The target is a bacterial DUF2007 domain-containing protein: MDEKLVTISTHGTIMDAEIEKSLLESEGIEGFIRNLFANALYPGLLGEVELQVREEDVEKALVALGR

The starting nanobody, numbered sequentially along its chain: QVQLVESGGGLVQAGGSLRLSCAASGRTSILTLVGWFRQAPGKEREIVGAINLRSGSTYYADSVRGRVTISRDYAQNTVYLQMNSLKPEDTAVYYCAAGVVDLPVSGVRERHFYYWGQGTQVTVSS

Predicted starting complex, target first:
């Protein structure tokens, strides 16, 4: 199975990403958090915390997020 | 729900120019990023450049910096890639791609693009 992940949103903190991930999961959509290493050492300097979904779930995720 | 169609590819002599177009249709209001990628025979697909549709900021890969320009026409939901001073090594299939995540264009990677066109061939003869 092709498990290609697509980033649908970015967040300034892991906590904010977890909140949105929980919303997706309440709608039956699995979310994945990509936390770039620079964010742990230099928050907000090099990268965002990314929330990803499987490619097949992108459209459903956007609907679930009201987008 | 979003469709992208590239056009403008073809055969051109080294030193010449081409303008590629990426026409978007469908639910285009969700799009925040448009990128141009290319894949030469036997090579990995690579970014050529990108534009953030909210800010208008552009990014260009080092291999093409100074020779390409990305612009947009909001009225026609179209993004252009103007390529000048073309070289044989620019020969590739060029893809338009679009994403829904808003981030600085310098940080964009292939994972940020969900919608993809079918590609258009650009061939630069020596």
């Amino acid at each position: 199975m092709d498990e290609k992940l697509v980033t649908i949103s970015t967040h300034g903190t892991i906590m904010d990403a977890e909140i949105e991930k929980s919303l997706l999961e309440s709608e039956g959509i699995e979310g994945f958090i990509r936390n770039l290493f620079a964010n742990a050492l230099y928050p907000g300097l090099l990268g965002e915390v990314e929330l990803q979904v499987r490619e097949e779930d992108v459209e459903k995720a956007l609907v679930a997020l009201g987008r | 729900q979003v469709q992208l169609v590239e056009s403008g590819g073809g055969l051109v002599q080294a030193g010449g120019s081409l303008r590629l177009s990426c026409a978007a249709s469908g639910r285009t209001s969700i799009l925040t990023l448009v990128g141009w990628f290319r894949q030469a025979p036997g090579k990995e697909r690579e970014i050529v450049g990108a534009i953030n549709l909210r800010s208008g900021s552009t990014y260009y890969a080092d291999s093409v910096r100074g020779r390409v320009t990305i612009s947009r026409d909001y009225a026609q939901n179209t993004v252009y890639l103007q390529m000048n001073s073309l070289k044989p090594e620019d020969t590739a299939v060029y893809y338009c791609a679009a994403g829904v995540v808003d981030l600085p264009v310098s940080g964009v990677r292939e994972r940020h693009f969900y919608y993809w066109g079918q590609g258009t061939q650009v061939t630069v003869s020596s």

Nothing here has been measured, and every structure and every effect on binding comes from a prediction model.

Swapped into the starting design, T32I/V100P is predicted to impair binding. Binder V100, in CDR3, normally rests against L62 on the target's helix and hydrogen-bonds through its backbone to target R67, while T32, in CDR1, makes no consistent contact. The model cannot place this candidate reliably. Proline restricts the backbone and lacks an amide hydrogen, so it may distort the loop, though T32I could also contribute.

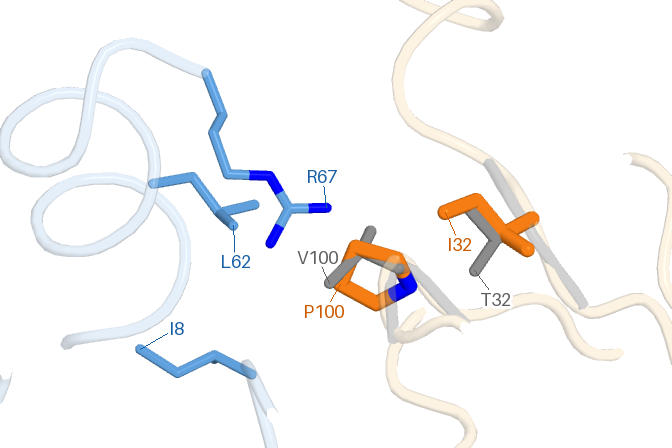
V100P and T32I with target I8, L62 and R67, the old side chains in gray, the new in orange and the target's residues in blue. These views use one predicted model apiece and draw its polar contacts as dashes; only those that persist from model to model count as bonds in the text.

Once R27H/H112L is introduced, the nanobody becomes a much weaker binder in the prediction, with no dependable docking. R27, in CDR1, had reached the backbone of target R67, and H112, in CDR3, had lain against target T7 and E50, hydrogen-bonding to the latter. Histidine has less reach than arginine, and leucine offers a carboxylate no hydrogen bond, so both polar links are probably lost.

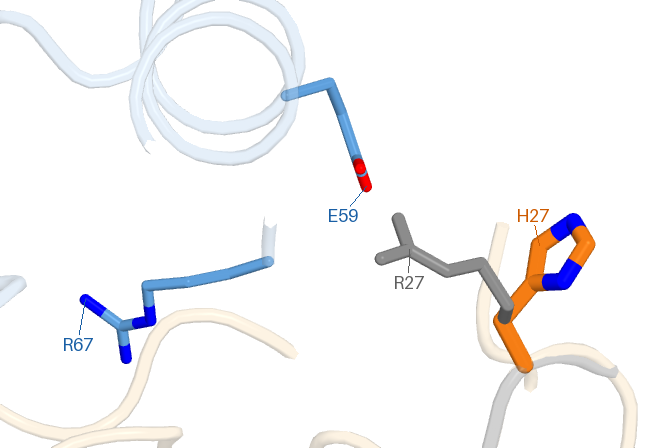
R27H laid onto the earlier design's pose, with target E59 and R67.

After I30L/Y114E, the binder is expected to hold the target far more loosely than the running best, still the starting design. I30, in CDR1, only grazes target L62, but Y114, in CDR3, covers target V6, E55, V58 and E59. The candidate's position is too uncertain to read contacts from, though a glutamate beside E55 and E59 would plausibly be repelled.

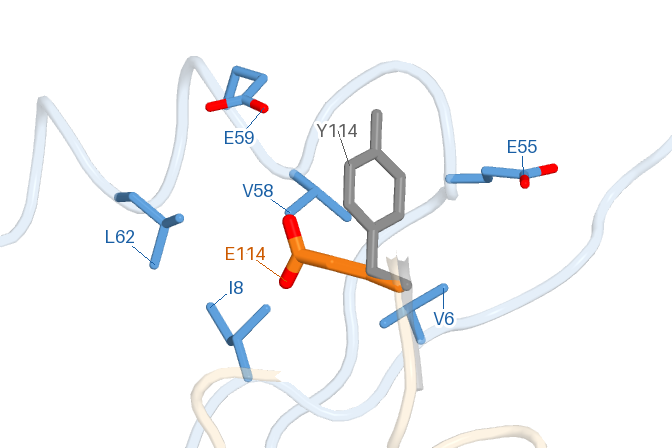
Y114E laid onto the earlier design's pose, with target V6, E55, V58 and E59.

Once V101I/R111K is made, the modelled grip is much looser, and no trustworthy complex emerges. Both CDR3 edits look conservative, but both residues sit on the target's strands. V101 lies along target I8, S9 and T10. R111 pairs backbone to backbone with target T7 and forms a salt bridge with E50, while leaning on R34 despite their like charges. Lysine keeps the charge but lacks the flat guanidinium that can stack on another arginine. That may matter, as may the extra bulk of isoleucine.

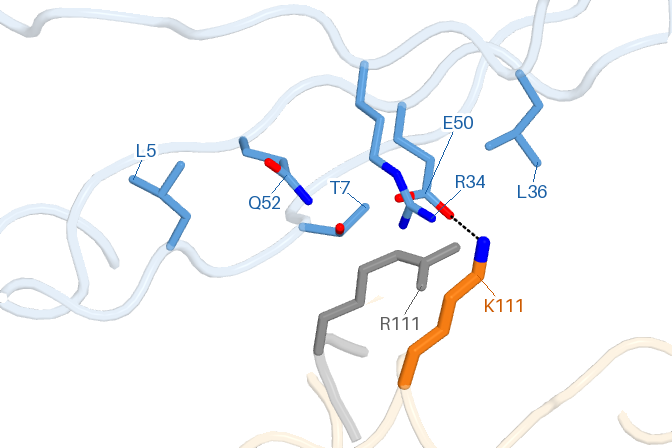
R111K with target T7, R34, E50 and Q52.

Per the model, binding after H112N/Y115P moves downward, and the docking is again uncertain. Asparagine can hydrogen-bond, but may not reproduce the fit of H112 against target T7 and E50. At the end of CDR3, proline removes the Y115 side chain that touches and hydrogen-bonds to target E59, and it constrains the backbone too. Either edit could be responsible.

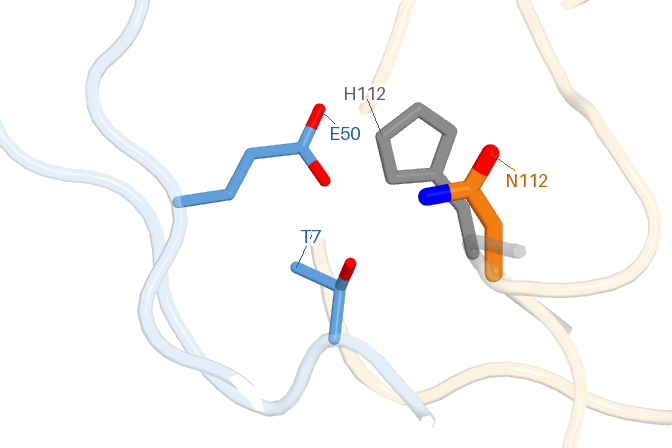
H112N with target T7 and E50.

With V108A/F113M, the predicted association improves. Neither CDR3 residue had a lasting contact. A108 still has none, and M113 merely brushes target K4 and V6. Elsewhere, framework R45 no longer sits near the like-charged target K4, and Y115 stops pressing on target E59 but keeps its hydrogen bond. Relief of repulsion or a better-settled loop might help, but the contacts give no firm explanation. Both edits are carried into the running best.

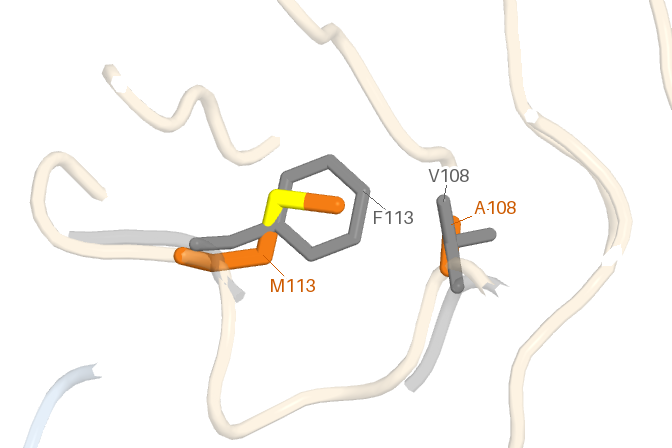
F113M and V108A, with no target residue close enough to be drawn.

Swapped into the running best, V101Y/R111G/Y114T sharply impairs predicted binding, leaving no credible arrangement of the chains. Tyrosine needs much more room than V101, which now lies along target T7, I8 and S9. Glycine removes the side chain that bridges to target E50 and loosens the backbone that pairs with T7. Threonine covers less of the helix than Y114. With all these changed together, the loss cannot be assigned to one.

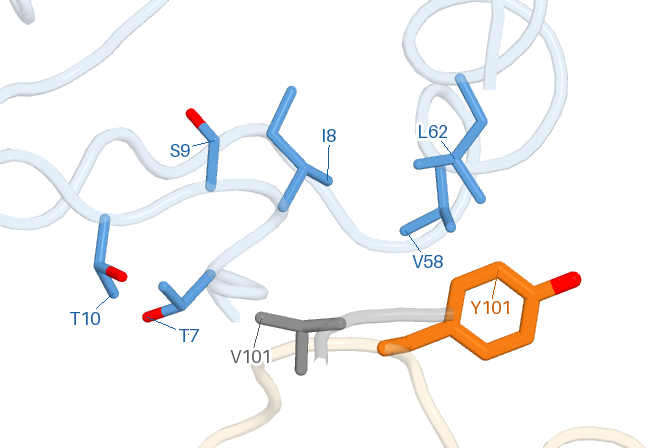
V101Y with target T7, I8, S9 and T10.

Once L103I/R109K is introduced, the nanobody is predicted to be a tighter binder. I103 just reaches target T10, where leucine had no persistent contact, and K109 stays clear of the target, as arginine did. So small a contact hardly explains the gain, which may instead reflect the shape CDR3 prefers. Both edits join the running best.

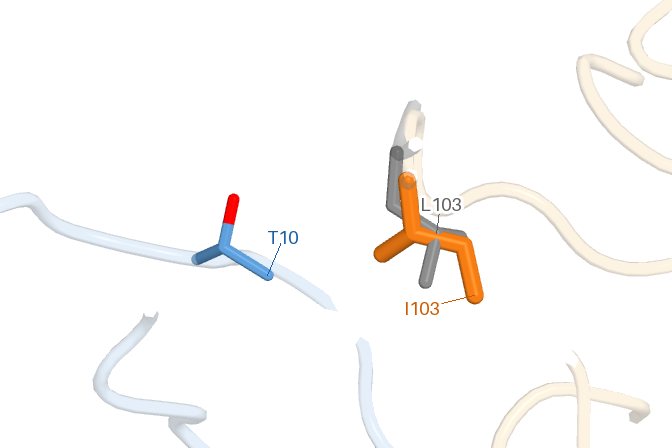
L103I with target T10.

After V100I/I103M/Y115V, the modelled binder holds on more loosely than the running best. I100 keeps the contact with target L62 and the backbone bond to R67, and adds target I8. However, M103 loses the light touch on T10, and V115 cannot hydrogen-bond to E59. Binder Y114 picks up a hydrogen bond to E59 but no longer lies snugly against it or E55, and V101 slips off target S9. The added hydrophobic contact apparently does not cover these losses.

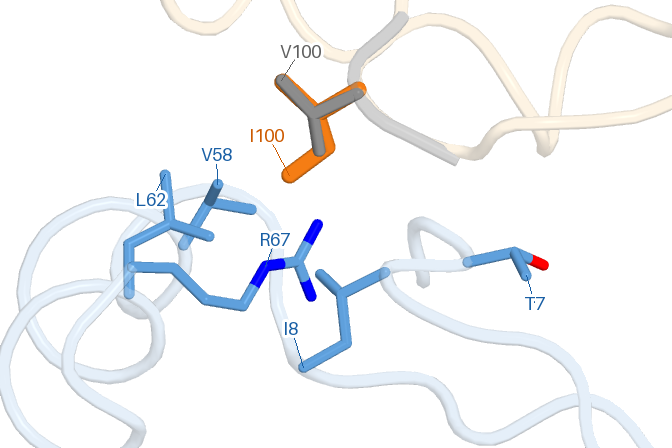
V100I with target I8, V58, L62 and R67.

Once V100T/Y114H is made, the binder is expected to grip far more loosely, and the model finds no convincing placement. Threonine has valine's shape but brings a hydroxyl up against target L62, where it may lack a partner. Histidine puts a smaller, more polar ring against target V6 and V58. Added polarity on these hydrophobic surfaces is a reasonable suspect.

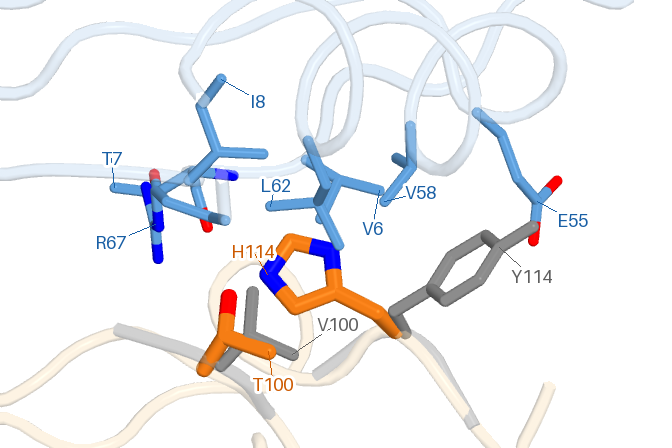
Y114H and V100T laid onto the earlier design's pose, with target V6, I8, V58 and L62.

Per the model, binding after R111M/Y114R moves steeply downward, and the nanobody shifts on the target. R114 does form a salt bridge with target E59, in place of tyrosine's broad contact. But M111 retains nothing of arginine's hold on target T7, R34 and E50, and binder R27 loses its bond to the R67 backbone. A new charge pair on the helix seems a poor exchange for the attachment to the strands.

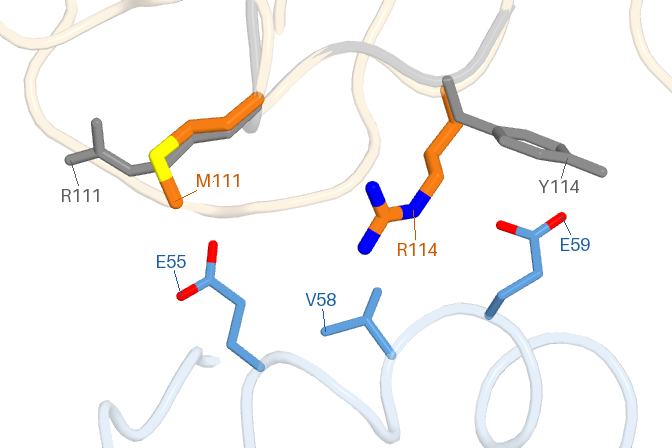
R111M and Y114R, the old binder laid onto the new pose, with target E55, V58 and E59.

With V105P/G107R/Y114A, the computed association improves. In CDR3, P105 stays off the target, as valine did, while R107 reaches the backbone of L46 in a target loop, a hydrogen bond that glycine did not make. A114 keeps only V58 of the tyrosine's partners. Meanwhile binder I30 settles on target L62, V100 gains I8, and the backbone of framework Q1 bonds to E59. The large ring is therefore dispensable in this setting. Its removal may let the binder sit closer, and proline may steady the loop, but neither effect is isolated. All three edits pass into the running best.

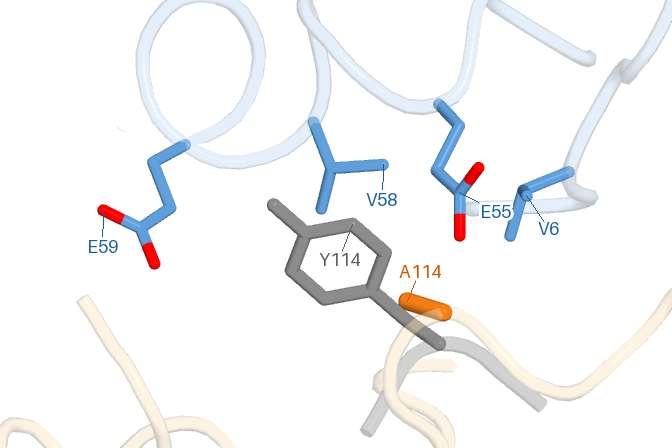
Y114A with target V6, E55, V58 and E59.

Swapped into the running best, H112P/Y115A severely impairs modelled binding, and the complex can no longer be predicted with confidence. The edits remove the side chains that hydrogen-bond to target E50 and E59, along with their contact surface on T7 and E59. Proline also sits directly after R111, where it could upset the backbone pairing with T7.

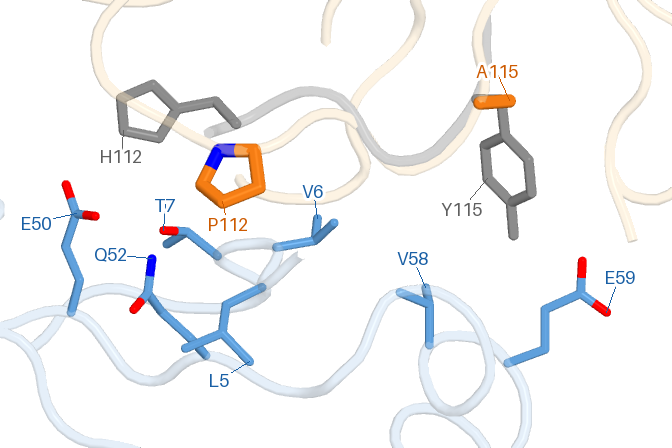
H112P and Y115A laid onto the earlier design's pose, with target T7, E50 and E59.

Once I103T/R111S/Y115F is introduced, the prediction is for a far weaker binder. S111 preserves the backbone pairing with target T7 but loses the E50 salt bridge and the contact with R34. F115 still lies on target E59, without the hydroxyl to bond to it, and T103 leaves T10. Binder I30 also lets go of L62, and V100 of V58 and R67. Backbone pairing and a ring on E59 appear insufficient without the polar side-chain links.

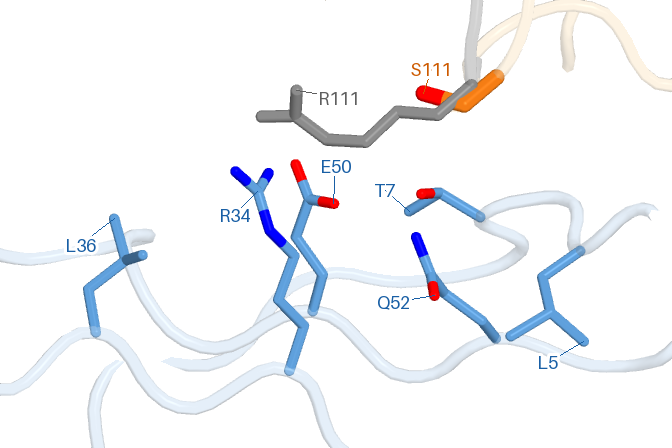
R111S with target T7, R34, E50 and Q52.

After V100L/R107Q, the binder is predicted to hold on about as tightly as the running best. L100 keeps target L62 but gives up I8, V58 and the backbone bond to R67, and Q107 does not reach L46. Binder I30 and A114 lose their contacts too, while V101 gains target T10 and Q1 trades its hydrogen bond to E59 for simple contact. The contacts do not explain the even result, but it suggests that neither the R67 bond nor the L46 bond is essential. The edits are not kept.

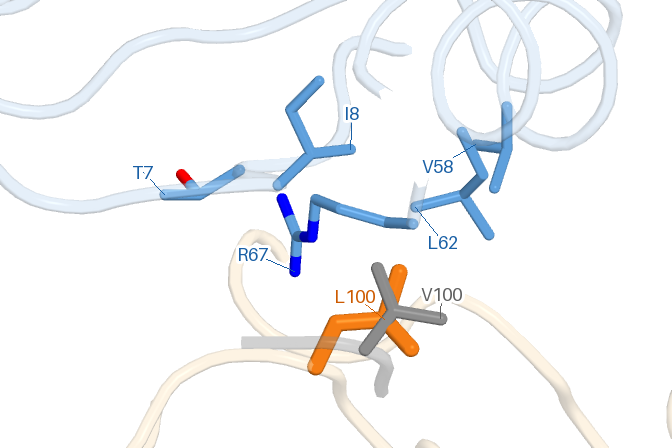
V100L with target I8, V58, L62 and R67.

Once V100Y/I103L/H112K is made, the expected grip is far looser, with no reliable binding geometry. Tyrosine may be too large for the space valine fills among target I8, V58 and L62. L103 restores the original residue near T10. Lysine could in principle pair with target E50, but its flexible chain may not replace the histidine ring against T7.

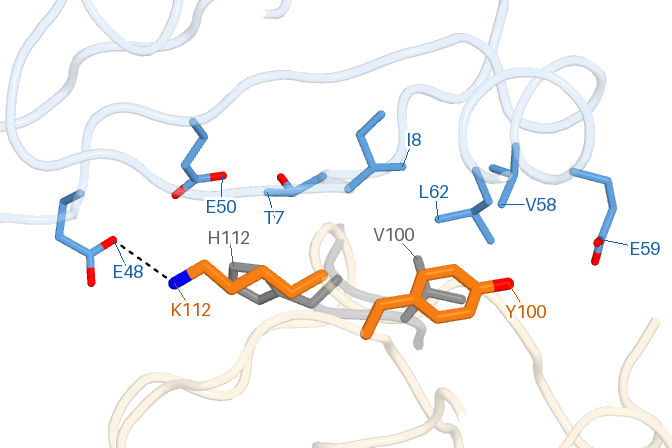
V100Y and H112K with target T7, I8, E50, V58 and L62.

Per the model, binding after R27M/V100Y moves sharply downward. By now R27 only skims target V63 and R67, and methionine makes no lasting contact. Y100 still touches target V58 and L62, but loses I8 and the backbone bond to R67, and binder I30 comes off L62. Since leucine gives up similar contacts without a penalty, the ring's bulk is the likelier problem, although R27M may share the blame.

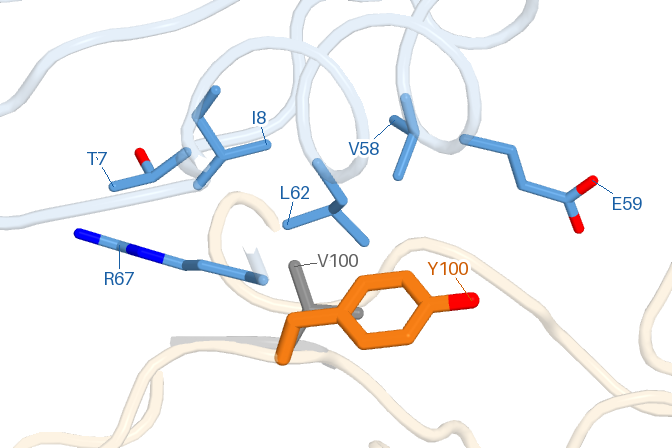
V100Y with target I8, V58, L62 and R67.

The best design overall carries L103I/V105P/G107R/V108A/R109K/F113M/Y114A, all in CDR3. It is predicted to bind far better than the starting nanobody, and its interface is modelled with confidence.

Its sequence is: QVQLVESGGGLVQAGGSLRLSCAASGRTSILTLVGWFRQAPGKEREIVGAINLRSGSTYYADSVRGRVTISRDYAQNTVYLQMNSLKPEDTAVYYCAAGVVDIPPSRAKERHMAYWGQGTQVTVSS

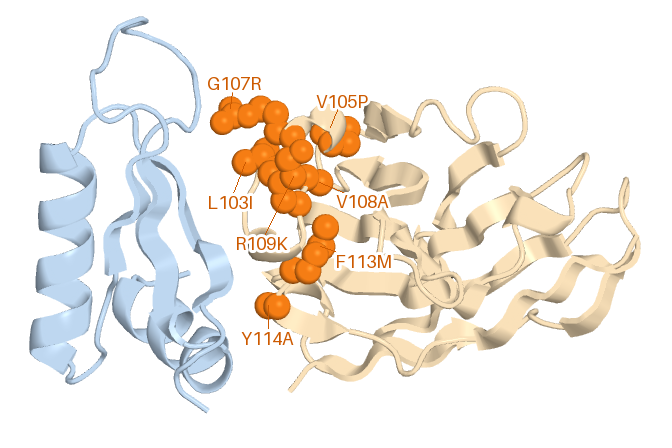
The whole final complex, with the target in pale blue, the binder in pale orange and the side chains that differ from the start as orange spheres.

The predictions favor a binder whose CDR3 spans the target's strands and the neighboring helix. On the strands, they favor arginine at binder position 111, pairing with the T7 backbone and bridging to E50, histidine at 112 to bond to E50, and a compact valine at 101 along T7 to S9. On the helix side, they favor a modest aliphatic residue at 100, valine or possibly leucine, against the hydrophobic patch of I8, V58 and L62, with binder I30 also resting on L62. Tyrosine at 115 supplies both a ring and a hydroxyl for target E59. Alanine is enough at 114, and arginine at 107 offers a seemingly optional link to L46.

They disfavor replacing V101, R111, H112 or Y115, putting proline, threonine or tyrosine at 100, and putting a charged or polar residue at 114. Every candidate changes several residues, so these preferences are inferred from combinations. The predicted gains come from keeping that core intact and varying the CDR3 residues around it, most of which have little or no contact with the target.